The target is UPF0148 protein APE_0207 from Aeropyrum pernix.

Target sequence: MGGEGPGSDDIVKKMAQLMMQGAVMLDKTCPADGLPLFKLKTGDVVCPVHGKVVIVASDEEARDVEVEEIIREVRYRAARNVMKGLEEDNVDTVSKWLGVLETAERILAIRRGSRQGQGSVRGEGRESK

Starting nanobody, numbered sequentially: DVQLVESGGGLVQPGGSLRLSCAASGRLDNVRFMGWFRQAPGKEREFIGAIEISSGTRYYALSEKGRFTISRDNSKNTLYLQMNSLRPEDTAVYYCAAKLRGERYAGDMDYWGQGTLVTVSS

Every structure and binding outcome here is a computational prediction, with no assay behind it.

We begin with four substitutions in the nanobody: p.Arg58Thr in CDR2, and p.Gly102Asp, p.Glu103Ser and p.Gly107Thr in CDR3. Arg58 makes a backbone hydrogen bond to target Val56, forms a salt bridge with target Asp59 and touches target Ala62. Gly107 bonds to the backbone of target Asp33, while the other two lack steady contacts. This variant should bind about as well as the starting design, which remains the running best. Both backbone bonds survive, and new hydrogen bonds to target Val56, Ala57 and Asp59 may offset the lost salt bridge.

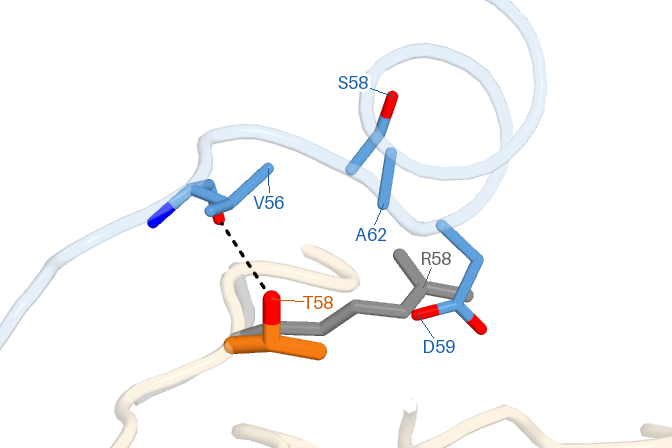
Here is p.Arg58Thr near target Val56, Asp59 and Ala62, with the old side chain gray, the new one orange and the target blue. Dashes in these pictures mark polar contacts in a single prediction; the discussion ignores those that don't recur across predictions.

Next come p.Asp29Ser in CDR1, p.Thr57Ile in CDR2 and p.Ala106Gly in CDR3. Asp29 has no stable partner, Thr57 grazes target Lys28 and Ile55 through Ala57, and Ala106 brushes target Asp33 and Leu35. There is reason to expect stronger binding, so all three enter the running best. Ile57 rests against target Ala57, and Gly106 bonds to the backbone of target Gly34. Tyr105 also reaches target Pro36, and Met109 target Pro31. Added hydrophobic contact and a more pliable CDR3 could both contribute.

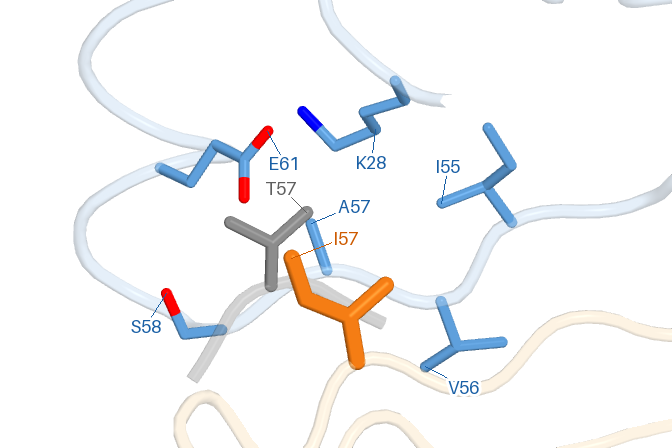
We see p.Thr57Ile beside target Lys28, Ile55, Val56 and Ala57.

Now take p.Gly106Ser and p.Met109Val, at the CDR3 positions contacting target Gly34 and Pro31. Our model estimates that they diminish binding. Ser106 loses the backbone bond and only skims target Asp33, Val109 has no steady contact, and Tyr105 leaves target Pro36. The loop may need glycine's flexibility, methionine's reach or both.

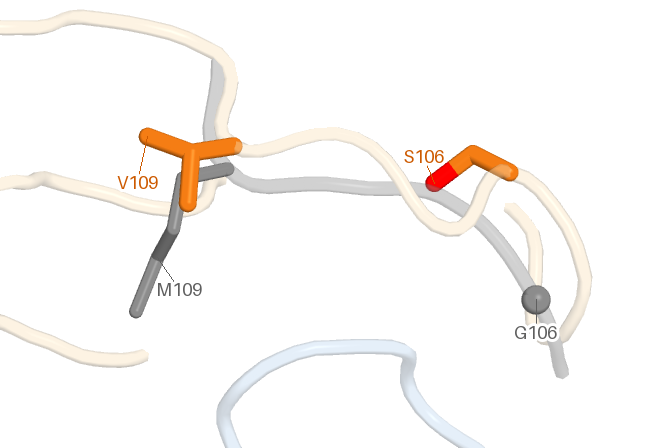
The overlaid binders show p.Gly106Ser and p.Met109Val.

The next step combines p.Ser29Phe, p.Arg101Lys, p.Gly102Asp and p.Tyr105Ile. Among the old residues, only Tyr105 has a steady partner, target Pro36. The variant should bind about as well as the running best, which stays unchanged. Ile105 still meets that proline, suggesting that this contact needs no aromatic ring.

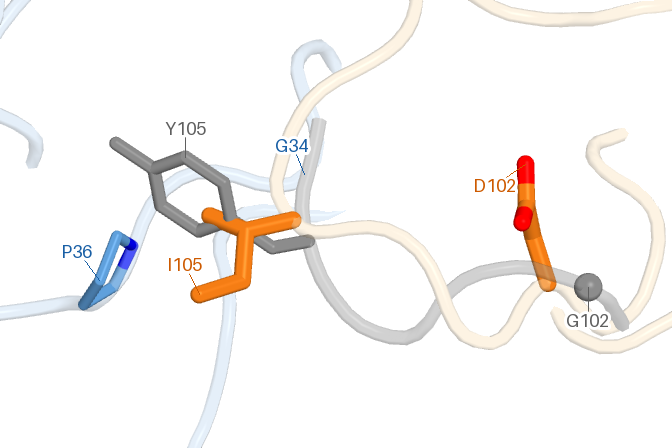
This overlay shows p.Tyr105Ile and p.Gly102Asp with target Gly34 and Pro36.

Consider p.Tyr105Ile with p.Ile53Leu in CDR2 and p.Arg104Lys in CDR3. Tyr105 lies against target Pro36, Ile53 has no lasting contact, and Arg104 grazes target Thr29 and Gly34. There is reason to expect that this set weakens binding. Leu53 and Lys104 have no steady partners, and Ile105 shifts to target Gly34 and Leu35. Gly106 loses its bond to target Gly34, and Met109 leaves target Pro31. The combination may seat CDR3 less well, though no single substitution can be blamed.

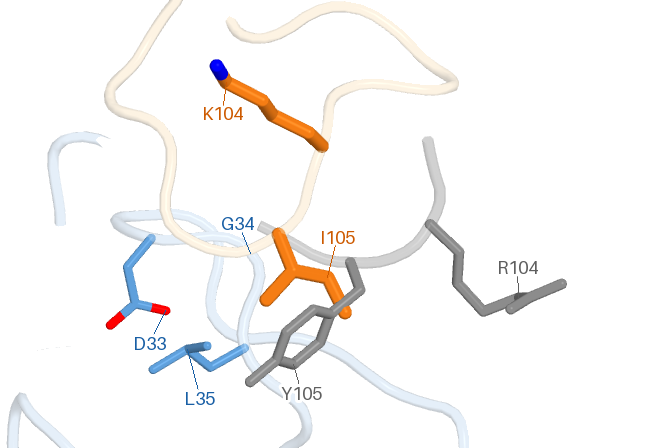
Target Asp33, Gly34 and Leu35 accompany p.Tyr105Ile and p.Arg104Lys.

We turn to p.Met34Leu in CDR1, with p.Arg58Lys, p.Arg104Pro and p.Tyr105Ile. Met34 lacks a steady contact, Arg58 bonds to target Val56, and Arg104 and Tyr105 start as before. Our model estimates that binding is diminished. Lys58 keeps the backbone bond, while Leu34 and Pro104 find no partner. Ile105 again moves to target Gly34 and Leu35, and the Gly106 and Met109 contacts disappear, so a similar CDR3 rearrangement may be involved.

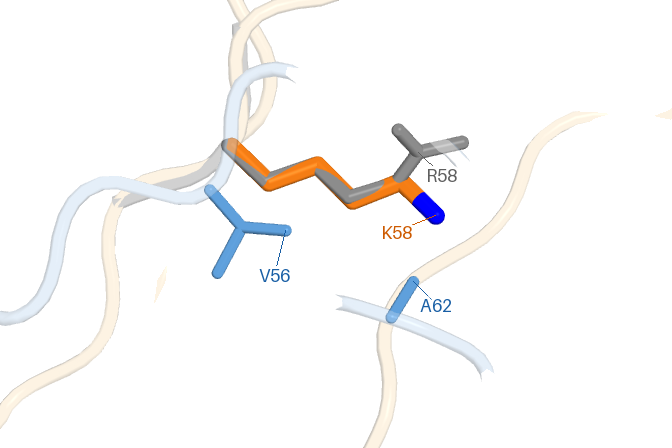
Here p.Arg58Lys appears with target Val56 and Ala62.

What about p.Ile53Leu and p.Arg104Lys with p.Gly107Ser? The first two positions make little or no contact, while Gly107 bonds to target Asp33. This variant should roughly match the running best, which we keep. Ser107 preserves the bond, as main-chain pairing allows. The Gly106 and Met109 contacts vanish here too, so their loss is not always costly. New salt bridges from framework Arg19 to target Glu69 and Glu73 might compensate.

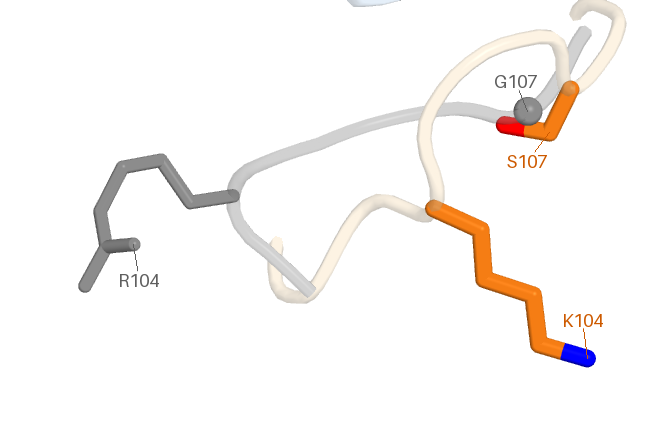
The superposed binders show p.Gly107Ser and p.Arg104Lys.

Another step pairs p.Arg32Thr in CDR1 with p.Lys99Met in CDR3. The old residues lightly touch target Thr29 and Pro31, respectively. There is reason to expect weaker binding. Thr32 has no steady contact, and although Met99 lies against target Asp33, Tyr105, Gly106 and Met109 lose their partners. Removing two positive charges may poorly suit a target loop carrying an aspartate.

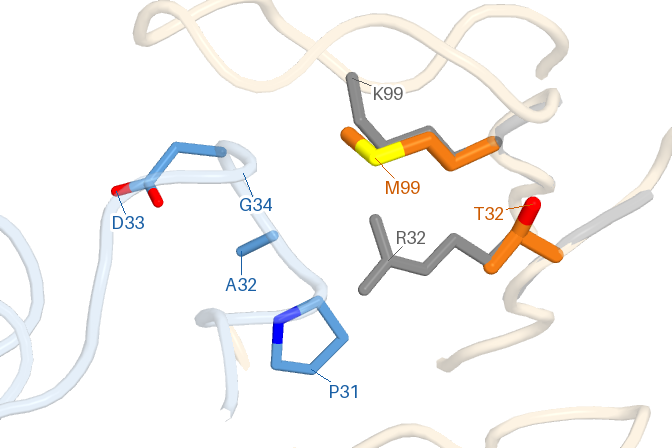
We see p.Lys99Met and p.Arg32Thr with target Pro31 through Gly34.

Now come p.Met34Leu, p.Tyr105Pro, p.Gly107Thr and p.Asp108Gly. Met34 has no partner, Tyr105 meets target Pro36, Gly107 bonds to target Asp33, and Asp108 brushes target Ala32 and Asp33. Our model estimates that together they reduce binding. Thr107 keeps the bond, but Pro105 and Gly108 only skim the target, and the Gly106 and Met109 contacts go. Proline restricts a backbone while glycine loosens it, so the loop's preferred shape may change.

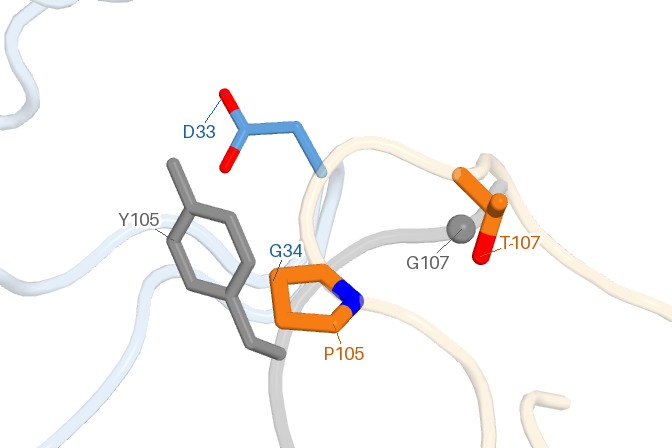
This view shows p.Gly107Thr and p.Tyr105Pro by target Asp33 and Gly34.

Staying in CDR3, take p.Lys99Arg, p.Arg104Lys, p.Tyr105Val and p.Gly107Ser. Lys99 grazes target Pro31, Arg104 brushes target Thr29 and Gly34, Tyr105 meets target Pro36, and Gly107 bonds to target Asp33. The variant should bind more tightly than the running best, and replaces it. Arg99 hydrogen-bonds to the backbone of target Pro31 and Ala32 and lies against target Asp33. Gly106 and Ser107 both bond to that aspartate's backbone, while Lys104 merely grazes the residue. Val105 meets target Leu35, and Met109 moves to target Ala32. Arginine's several donors plausibly suit this loop's carbonyls, though the step does not isolate its effect.

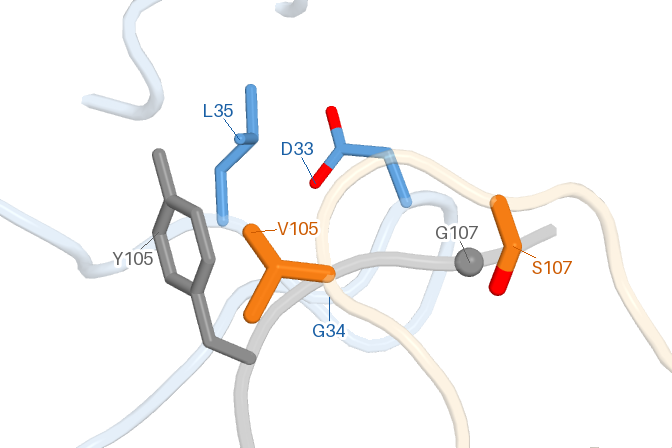
Here are p.Tyr105Val and p.Gly107Ser with target Asp33, Gly34 and Leu35.

Next are p.Ala50Met and p.Tyr59Leu in CDR2, with p.Arg99Tyr and p.Ser107Lys. Ala50 touches target Pro31, and Tyr59 spans target Lys28, Pro31, Leu37, Val53 and Ile55. Arg99 and Ser107 make the bonds just described. There is reason to expect far weaker binding. No reliable pose emerges, so we cannot read new contacts. Crowding at position 50, loss of Tyr59's broad ring and loss of Arg99's bonds are all possible causes.

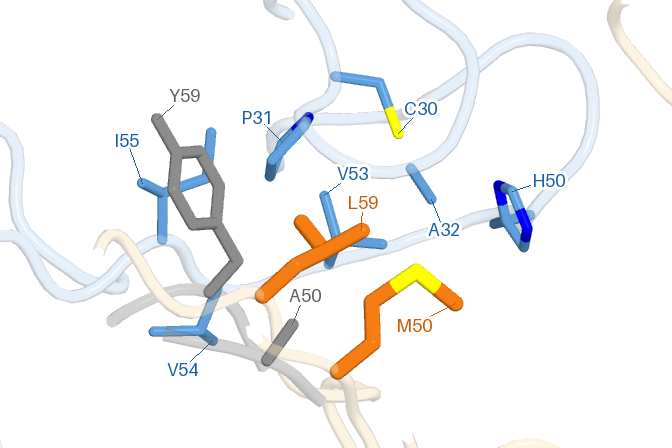
We see p.Tyr59Leu and p.Ala50Met near target Pro31, Val53 and Ile55.

Now consider p.Ile53Leu with p.Glu103Ser, where neither old residue steadily touches the target. Our model estimates that the pair boosts binding, and both join the running best. Neither new residue makes a steady contact either, so the contacts leave this gain unexplained.

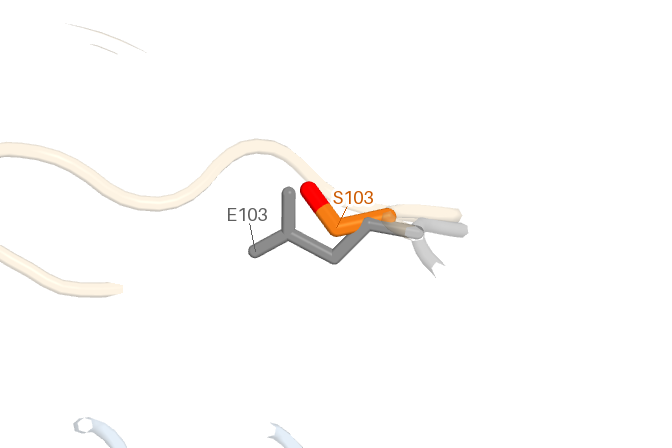
The overlaid binders show p.Glu103Ser.

We move to p.Arg32Glu, p.Arg101Lys, p.Val105Thr and p.Ser107Gly. Arg32 grazes target Thr29, Arg101 has no partner, Val105 meets target Leu35, and Ser107 now only brushes target Ala32 and Asp33. This variant should probably bind less tightly than the running best. Glu32 and Lys101 lack steady contacts, Thr105 retains target Leu35, and Gly107 bonds to target Asp33. Any cost might reflect the charge reversal at position 32 or a polar hydroxyl beside leucine.

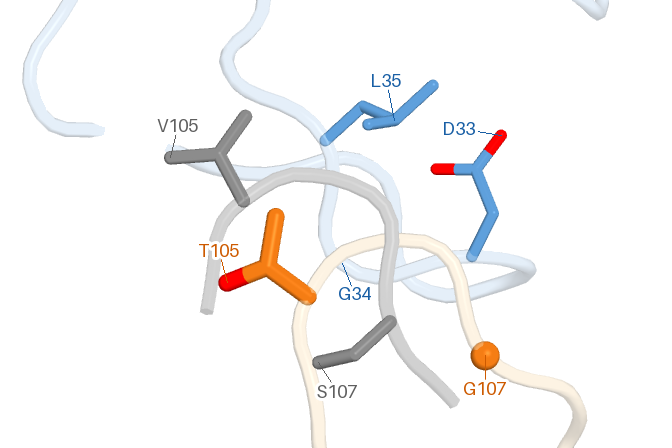
Target Asp33, Gly34 and Leu35 appear with p.Val105Thr and p.Ser107Gly.

Then take p.Ser55Thr in CDR2 with p.Asp108Gly. Ser55 has no lasting contact, and Asp108 skims target Ala32. There is reason to expect neither stronger nor weaker binding, so the running best stands. Contacts at both positions stay as they were. Arg99 loses its hydrogen bonds, perhaps offset by new framework contacts with target Glu66, Glu69 and Glu73.

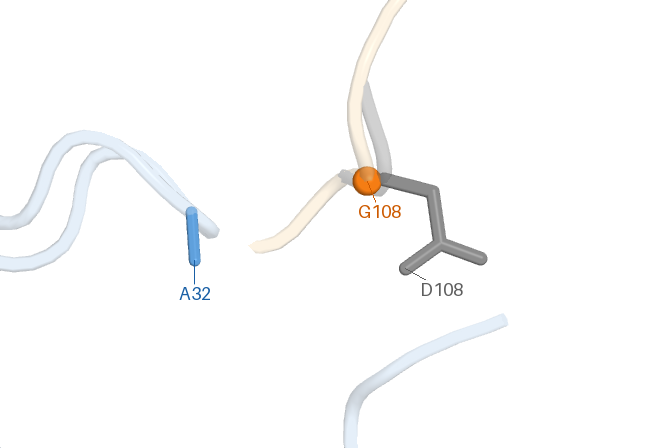
This overlay shows p.Asp108Gly beside target Ala32.

The overall best therefore carries p.Asp29Ser, p.Ile53Leu, p.Thr57Ile, p.Lys99Arg, p.Glu103Ser, p.Arg104Lys, p.Tyr105Val, p.Ala106Gly and p.Gly107Ser. It is predicted to bind far better than the start, with moderate confidence in its interface.

Its sequence: DVQLVESGGGLVQPGGSLRLSCAASGRLSNVRFMGWFRQAPGKEREFIGAIELSSGIRYYALSEKGRFTISRDNSKNTLYLQMNSLRPEDTAVYYCAARLRGSKVGSDMDYWGQGTLVTVSS

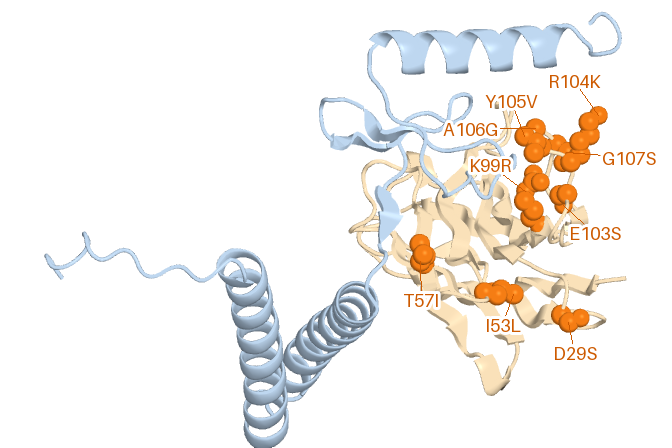
The whole complex shows the target in pale blue and the binder in pale orange, with substituted side chains as orange spheres.

So what does this target want? Around target Pro31 and Ala32, the predictions favor a hydrophobic cradle of binder Phe33, Phe37, Phe47, a small Ala50, an aromatic Tyr59 and Met109. Along the target strand from Val54 to Val56, they favor backbone pairing through binder positions 58 and 60, with hydrophobic Ile57 alongside. In CDR3, they favor arginine at 99 to donate hydrogen bonds, a nonpolar side chain such as valine at 105, and glycine at 106, while 107 accommodates glycine, serine or threonine. Binder Leu53 and Ser103 are favored together, despite lacking contacts.

The predictions argue against combinations that put proline in CDR3, remove positive charge at binder positions 32 and 99, or enlarge Ala50 while replacing Tyr59. Because the substitutions always come in groups, each single-position preference remains an inference.